The target is glycine cleavage system protein H from a Betaproteobacteria bacterium.

Target sequence: MELAQILAELPEDCLYAAEQDLWLRPEADEVVVGAVRFVVAHGDFMLFYPRPCEIPVMRERSLGVMETAKTAVAITCPISCTIIETNQAAQQNIDVVIQDPYGAGWLYRLKPMAWQDESMFLMGVKEYRDWLSAHHHERLRPIEQRHEELPPIDPQNVSY

Starting minibinder sequence: MTFEEAYREAQKLARELKKQGFSEYDAKQKVIDYIFEKYDKDLKFEGKLVYHALKFIKKLYSQ

The two are predicted to dock like this:
């Protein structure tokens, strides 16, 4: 998917957690959150494992796990929140996330705990387009190539 | 707790969940929840532990 198409597709009504590769759509006192198109297009997503509802999660902690064909990556919490709802359709069929990441492929509904203090970490669409354009070579690589590789801990569990 | 000790605990939990009849998906979800609850302070440690635990569970259920 070309950069120009990725930038044009970005919803105008979202905020963006650029380092976490997430979009956030504010709805009253909650936010709907999902993964941006370029990460789902290059991430080879297989399964979505969210953390349970009703628990508080601090910014930069894990909201859950996205399992890919080659690895598993944390979904990093973009703002301190309580998880109100997870998308059961995405849990049952990852294709909904891959095909419609900004609509039916949403992942979480969150209730922010410190929005006034933490919204400064989010970008509007214009700022995010500029940021992504400046970082596109790095961000358009497969998600496995962007994360630090961890060395094997137990040689008996490494099949090569 | 060392990584090796944490990994052995995750493996023990996964084996017990399989013995109880949980599906591979449900076992993975429960082990992930355990890891995040217990090791919430260090994202790198959590991520590494989750990565290895999921590979172990995949192997465990393929037998």
């Amino acid at each position: 998917m070309e950069l120009a198409q990725i930038l044009a597709e970005l919803p105008e009504d979202c905020l963006y957690a650029a380092e976490q590769d997430l979009w956030l759509r504010p709805e009253a006192d909650e936010v709907v959150v999902g993964a941006v198109r370029f990460v789902v297009a290059h991430g080879d997503f297989m399964l979505f494992y969210p953390r349970p509802c009703e628990i508080p999660v601090m910014r930069e902690r894990s909201l859950g796990v996205m399992e890919t064909a080659k690895t598993a990556v944390a979904i990093t919490c973009p703002i301190s929140c309580t998880i109100i709802e997870t998308n059961q359709a995405a849990q049952q069929n990852i294709d909904v996330v891959i095909q419609d990441p900004y609509g039916a492929g949403w992942l979480y509904r969150l209730k922010p705990m410190a929005w006034q203090d933490e919204s400064m970490f989010l970008m509007g669409v214009k700022e995010y387009r500029d940021w992504l354009s400046a970082h596109h070579h790095e961000r358009l690589r497969p998600i496995e190539q962007r994360h630090e590789e961890l060395p094997p801990i137990d040689p008996q569990n490494v099949s090569y | 707790m060392t990584f090796e000790e944490a990994y052995r605990e995750a493996q023990k939990l996964a084996r017990e969940l399989k013995k109880q009849g949980f599906s591979e998906y449900d076992a993975k979800q429960k082990v992930i929840d355990y890891i995040f609850e217990k090791y919430d302070k260090d994202l790198k440690f959590e991520g590494k532990l989750v990565y290895h635990a999921l590979k172990f569970i995949k192997k465990l259920y393929s037998q």

All structures and mutation effects described here are computed predictions, not measurements.

## Mutant 1: E46N, G47W, K48V

With E46N, G47W and K48V, the binder is predicted to roughly match the baseline, which remains the starting design. In binder helix 3, Trp47 packs against target Val65, Ala72, Val73 and Ala74, where glycine had no stable contact. Position 48 trades target Leu150 for Ile153, and position 46 stops grazing target Ser62. The binder also shifts, and its Lys44 loses a salt bridge to target Glu148, so gains and losses may cancel.

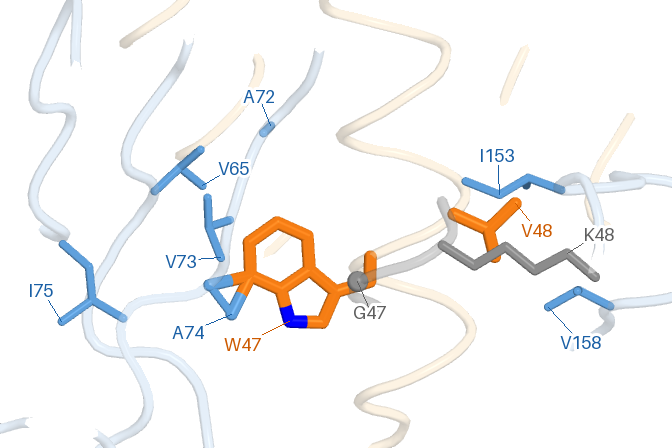
G47W and K48V near target Val65, Ala72, Ala74 and Ile153, with old side chains gray, new ones orange and target residues blue. Each close-up shows one of several predicted models, with close polar atoms joined by dashes; the description keeps to bonds found in a majority of the models.

## Mutant 2: D42N, K48R, V50L

The D42N, K48R, V50L mutant is predicted to engage the target less strongly than the baseline, and is dropped. In the baseline, loop residue Asp42 grazes target Arg61, while Lys48 and Val50 in helix 3 rest on target Leu150 and Val65. The mutant cannot be placed reliably on the target, so its contacts offer no explanation.

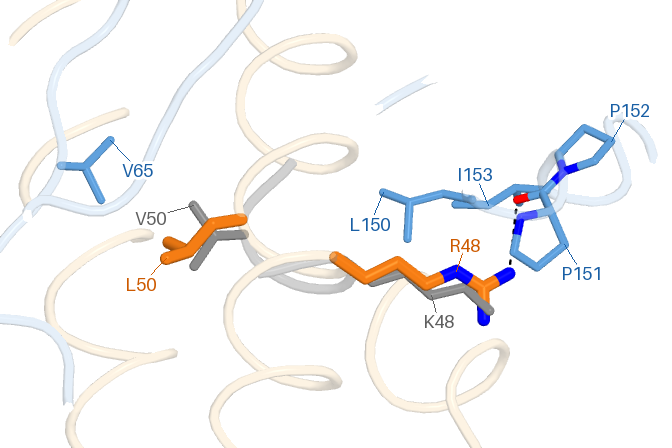
K48R and V50L with target Val65, Leu150 and Ile153.

## Mutant 3: Y7H

Y7H is a probable wash for predicted binding, so the baseline stands. Tyr7 in binder helix 1 only brushes target Asn157, and histidine makes no lasting contact. Binder Leu43 also loses its packing against target Arg61, apparently at little cost.

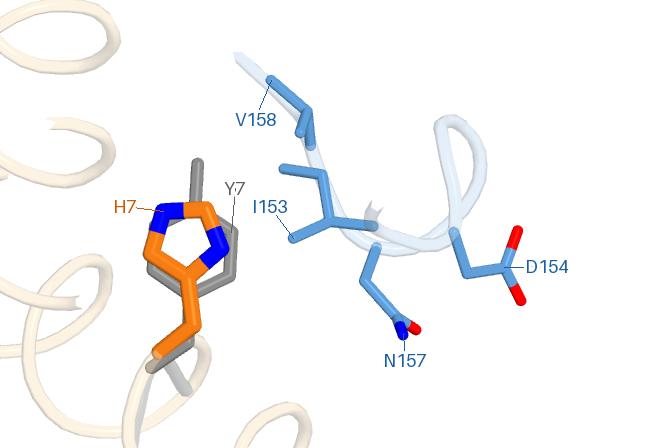
Y7H with target Ile153, Asn157 and Val158.

## Mutant 4: F3H, E4A

For F3H with E4A, the computed verdict is detrimental, and neither is kept. Phe3 in binder helix 1 packs against target Ile153, whereas the more polar histidine only skims Ile153 and Ser159. Ala4 gains a contact with target Pro155, but binder Ile32 and Asp33 lose theirs with target Val65 and Pro52. Poorer hydrophobic packing at position 3 is a plausible cause, though the two mutations are not separated.

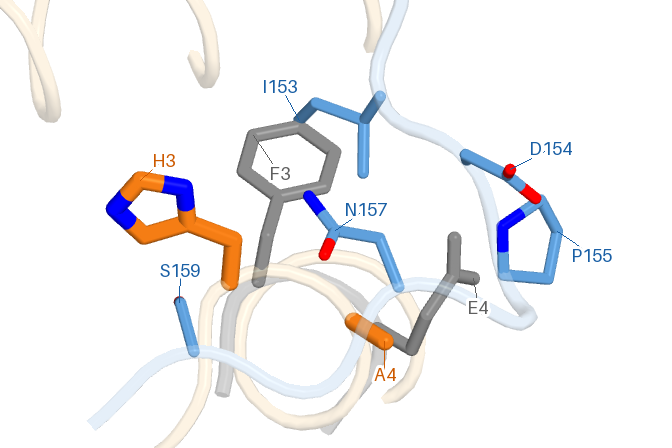
F3H and E4A with target Ile153, Pro155 and Ser159.

## Mutant 5: E37D

If E37D is made, the binder is expected to outperform the baseline by a wide margin, and this mutant becomes the new baseline. Glu37 in binder helix 2 hardly meets target Arg51, but Asp37 forms a salt bridge with it. Binder Asp33 gains a bridge to the same arginine, while binder Lys44 loses its bridge to target Glu148. Aspartate carries the same charge on a side chain one carbon shorter, so the benefit probably comes from better placement of that charge.

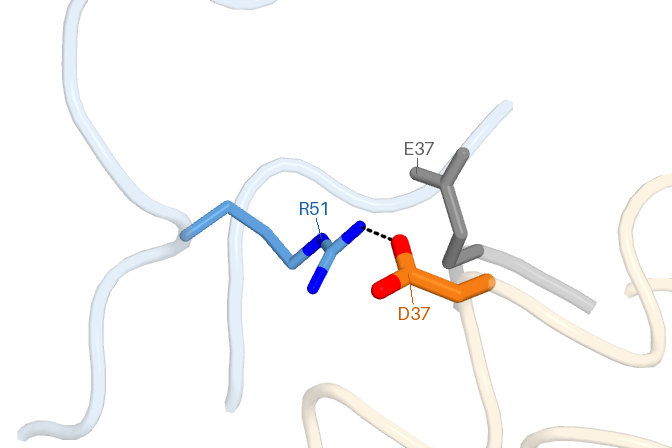
E37D with target Arg51.

## Mutant 6: R8H, L43D

The R8H, L43D mutant is modelled as binding far more weakly than the baseline, and is discarded. Position 8 in binder helix 1 has no stable target contact either way. In helix 3, Leu43 lightly touches target Glu60, Arg61, Ser62 and Thr76, and Asp43 settles against Arg61 without forming a salt bridge. Binder Tyr51 gains packing with target Leu150. A negative charge near target Glu60 may be unfavorable, but R8H could also contribute.

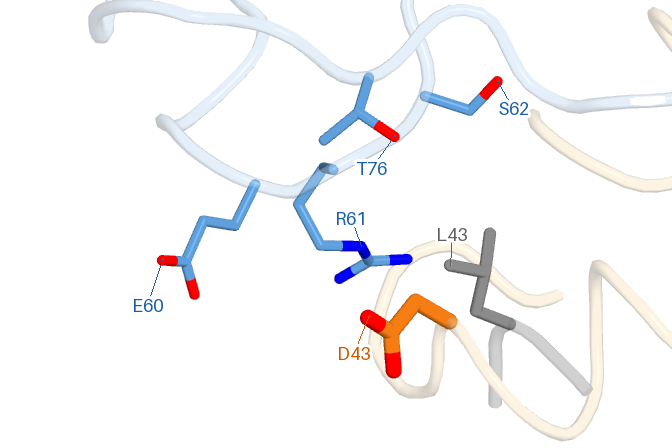
L43D with target Glu60, Arg61, Ser62 and Thr76.

## Mutant 7: M1V

M1V is a probable improvement in predicted binding, and joins E37D in the baseline. Neither methionine nor valine at the binder's N-terminus holds a steady contact with the target, so the contacts do not explain the gain.

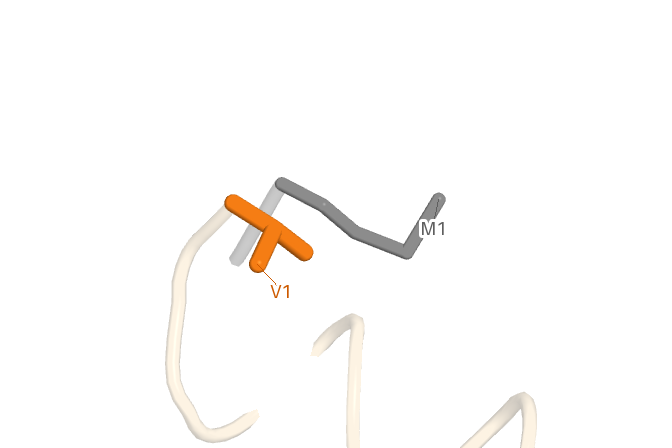
M1V, with no target residue near enough to draw.

## Mutant 8: L43K

The computed verdict on L43K is inconsequential, and leucine stays. In this baseline, binder Leu43 packs against target Ser62 and Thr76. Lysine replaces that packing with a hydrogen bond to Thr76, apparently an even trade. Tolerance of a positive charge here fits the idea that the negative charge of Asp43 is a problem, without proving it.

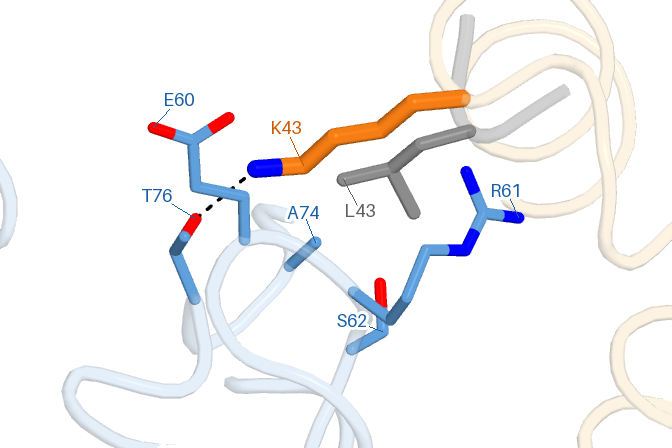
L43K with target Glu60, Ser62 and Thr76.

## Mutant 9: F36W, K48R, K58F

If F36W, K48R and K58F go ahead, the baseline is predicted to be much the better binder, so it is retained. Phe36 in binder helix 2 lies against target Arg51, Ser62 and Val65, while the larger tryptophan meets Pro50, Arg51 and Gly64. In helix 3, Arg48 keeps the contact with target Leu150, and Phe58 loses lysine's faint touch on target Ala69.

The binder shifts and picks up contacts elsewhere, but salt bridges break between its Asp33 and target Arg51 and between its Glu46 and target Arg61. Tryptophan may be too bulky at position 36, although its effect is not isolated.

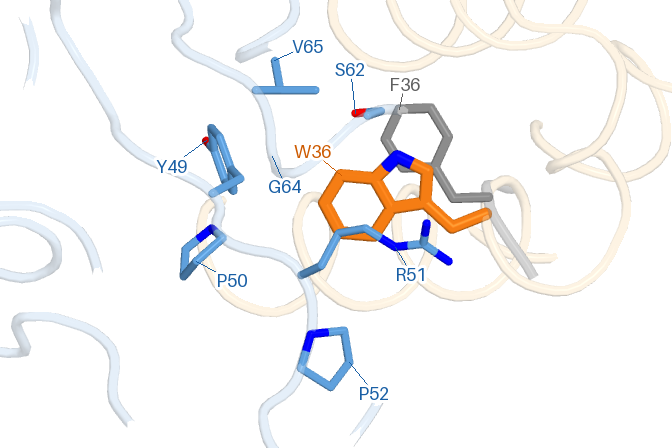
F36W with target Pro50, Arg51, Ser62, Gly64 and Val65.

## Mutant 10: D33N, F36I, K44Y

The D33N, F36I, K44Y mutant is predicted to engage the target more strongly than the baseline, and all three mutations carry forward. In binder helix 2, Asn33 replaces a salt bridge to target Arg51 with hydrogen bonds, one involving backbone. The smaller Ile36 keeps target Arg51 and Ser62 but releases Val65. In helix 3, Tyr44 packs against target Leu150, where lysine had no stable partner.

The binder shifts, and its Asp40 and Glu46 lose salt bridges to target Arg61. The new hydrogen bonds and aromatic packing may outweigh that loss, but the credit belongs to the set.

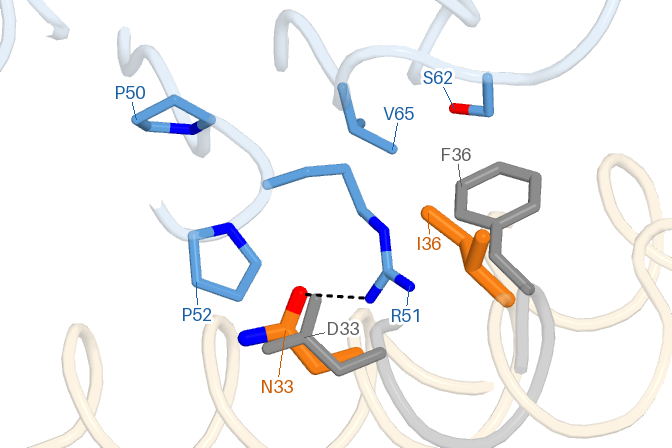
F36I and D33N with target Arg51, Ser62 and Val65.

## Mutant 11: F3P

F3P is a probable large impairment of predicted binding, and Phe3 stays. Proline loses the packing against target Ile153 and finds no replacement. The binder shifts, gaining contacts with target Ser62 but losing the backbone hydrogen bonds that link its Asn33 and Asp40 to target Arg51 and Arg61. This single mutation suggests that the phenyl ring helps anchor the binder, though proline may also alter the start of helix 1.

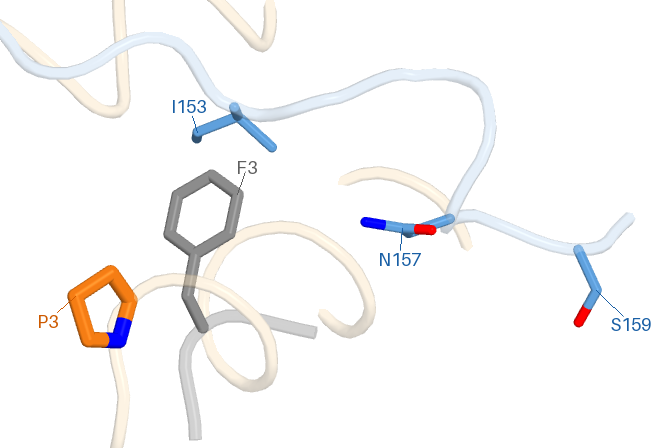
F3P with target Ile153, Asn157 and Ser159.

## Mutant 12: I32F, E46M

For I32F with E46M, the computed verdict is strongly detrimental, and the baseline is unchanged. Ile32 in binder helix 2 sits against target Tyr49 and Val65, and phenylalanine adds Pro50 and Arg51. In helix 3, Met46 packs against target Val65 and Ala74, where glutamate only grazed Ser62.

However, the binder shifts, and its Tyr25 loses both its packing with target Leu47 and Tyr49 and its hydrogen bond to the target Phe48 backbone. The extra local packing seems to come at the expense of a more valuable anchor.

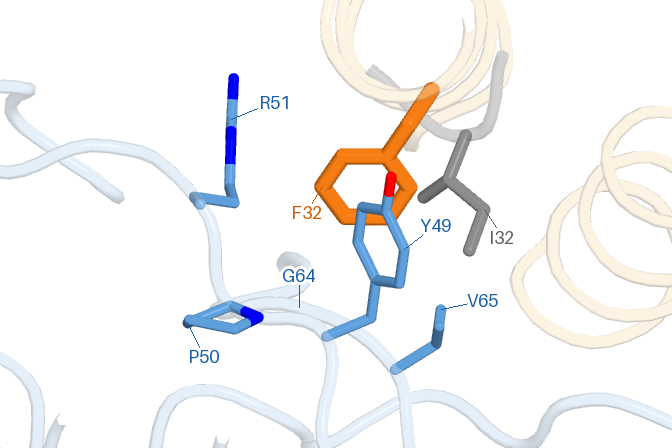
I32F with target Tyr49, Pro50, Arg51 and Val65.

## Mutant 13: D40G, K48L

With D40G and K48L, the binder is expected to outperform the baseline, and both are adopted. Gly40, in the binder loop before helix 3, gives up a backbone hydrogen bond to target Arg61. Position 48 moves from target Leu150 and Ile153 to Val158, a suitable nonpolar partner for leucine.

Binder Phe3 also gains packing with target Val158, binder Lys38 makes a backbone hydrogen bond to target Tyr160, and binder Glu46 hydrogen-bonds to target Ser62. Together, the mutations may help the target's C-terminal tail settle against the binder.

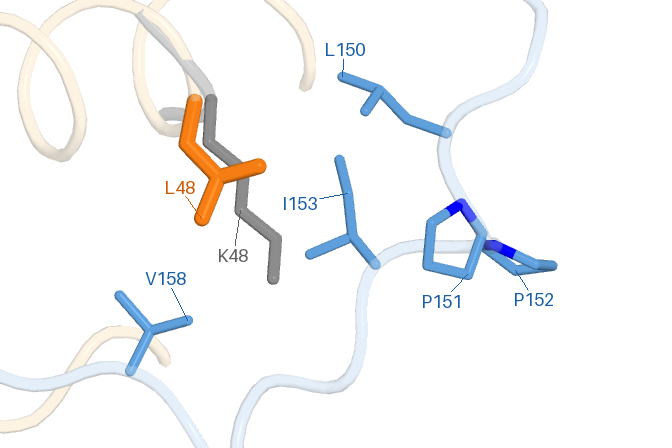
K48L with target Leu150, Ile153 and Val158.

## Mutant 14: I36E

The I36E mutant is predicted to hold the target far less strongly than the baseline, and is rejected. Binder Ile36 packs against target Arg51 and Ser62. Glutamate forms salt bridges with target Arg51 and Arg61, but with the binder in a different pose. Although the nearby arginines make an acid look attractive, the favored arrangement appears to need nonpolar packing here.

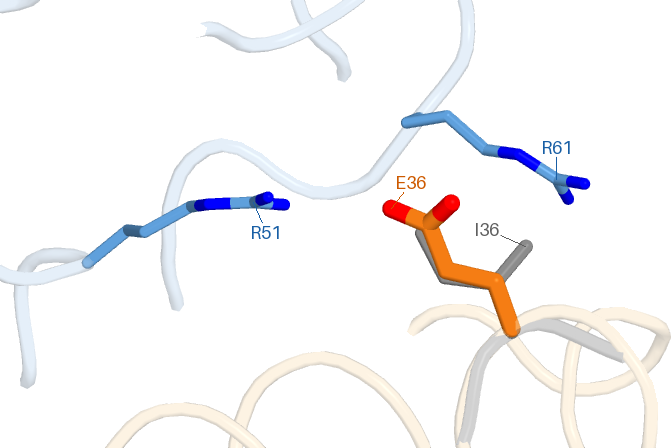
I36E with target Arg51 and Arg61, the old binder superimposed on the new pose.

## Mutant 15: Y25L, N33R, Y51L

Y25L, N33R and Y51L together are a probable severe impairment of predicted binding, and none is kept. In the baseline, binder Tyr25 contacts target Leu47, Phe48 and Tyr49, binder Asn33 hydrogen-bonds to target Arg51, and binder Tyr51 rests on target Thr71. Leucine lacks tyrosine's ring and hydroxyl, and Arg33 would bring a positive charge near target Arg51. Any of these could matter, but the mutant has no reliable pose to check.

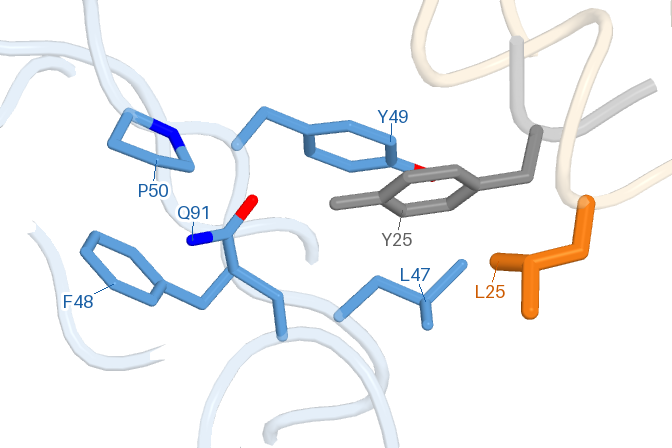
Y25L with target Leu47, Phe48 and Tyr49.

## Mutant 16: V1E, F3W, D42E

The computed verdict on V1E, F3W and D42E is strongly detrimental, so the baseline holds. Binder Val1 pairs backbone to backbone with target Tyr160, against which binder Asp42 also packs. Binder Phe3 packs against target Pro155 and Val158 and shares a backbone hydrogen bond with the latter.

In the mutant, neither glutamate has a stable contact, and Trp3 lies on target Ile153 instead. The binder shifts, and its Lys38, Tyr39 and Phe45 lose contacts with the target's tail, while its Tyr7 and Phe56 gain some. This rearranged grip probably explains the loss, though no single mutation can be blamed.

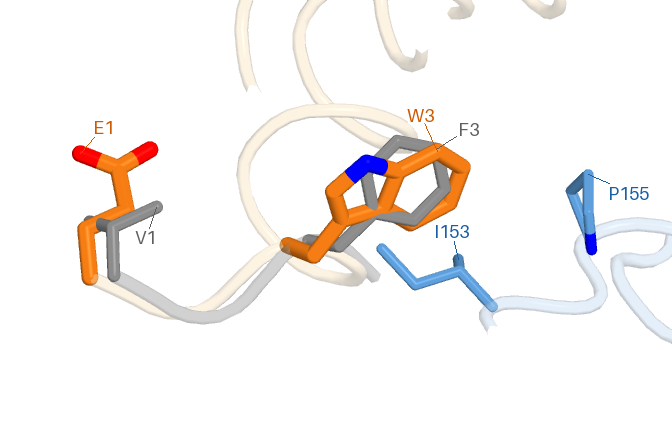
F3W and V1E with target Ile153 and Pro155, the old binder superimposed on the new pose.

## What the predictions favor

The best design is mutant 13, which carries M1V, D33N, F36I, E37D, D40G, K44Y and K48L. It is predicted to bind far better than the starting design, and its interface is modelled with confidence.

Final sequence: VTFEEAYREAQKLARELKKQGFSEYDAKQKVINYIIDKYGKDLYFEGLLVYHALKFIKKLYSQ

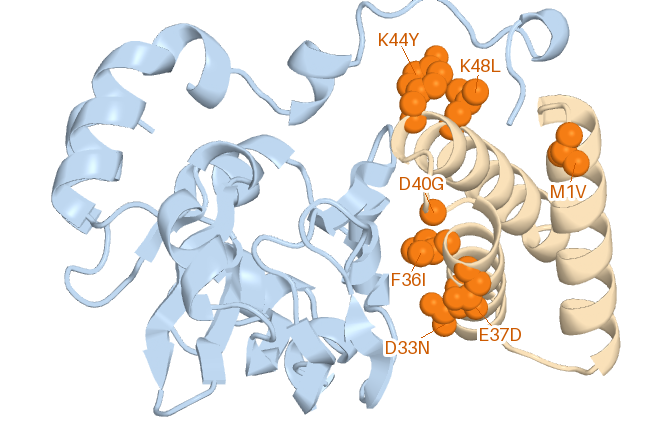
The final complex, with the target pale blue, the binder pale orange and side chains that differ from the start as orange spheres.

The predictions favor a binder whose helix 2 lies along the target strand from Leu47 to Pro50. Binder Tyr25, Lys28, Gln29 and Ile32 all pack against target Tyr49. Tyr25 and Gln29 also hydrogen-bond to the strand's backbone, and Lys28 pairs with target Glu67. Around target Arg51, the preferred binder residues are a short acid at 37, the clearest single gain, a hydrogen-bonding residue such as asparagine at 33, and a moderately sized hydrophobic residue at 36.

On the target's tail, the predictions favor nonpolar packing from binder Phe3, Phe45 and Leu48 around target Val158, supported by backbone hydrogen bonds to Val158 and Tyr160. Binder helix 3 adds Val50 against target Val65 and Tyr51 against target Thr71. Binder position 7 tolerates histidine, and 43 tolerates lysine.

The predictions argue most directly against proline at binder position 3 and glutamate at 36. Less certainly, because they appear only in combinations, they disfavor histidine or tryptophan at 3, phenylalanine at 32, tryptophan at 36, aspartate at 43, arginine at 48 and the loss of Tyr25. Added contacts tend not to help when they displace the binder from its existing anchors.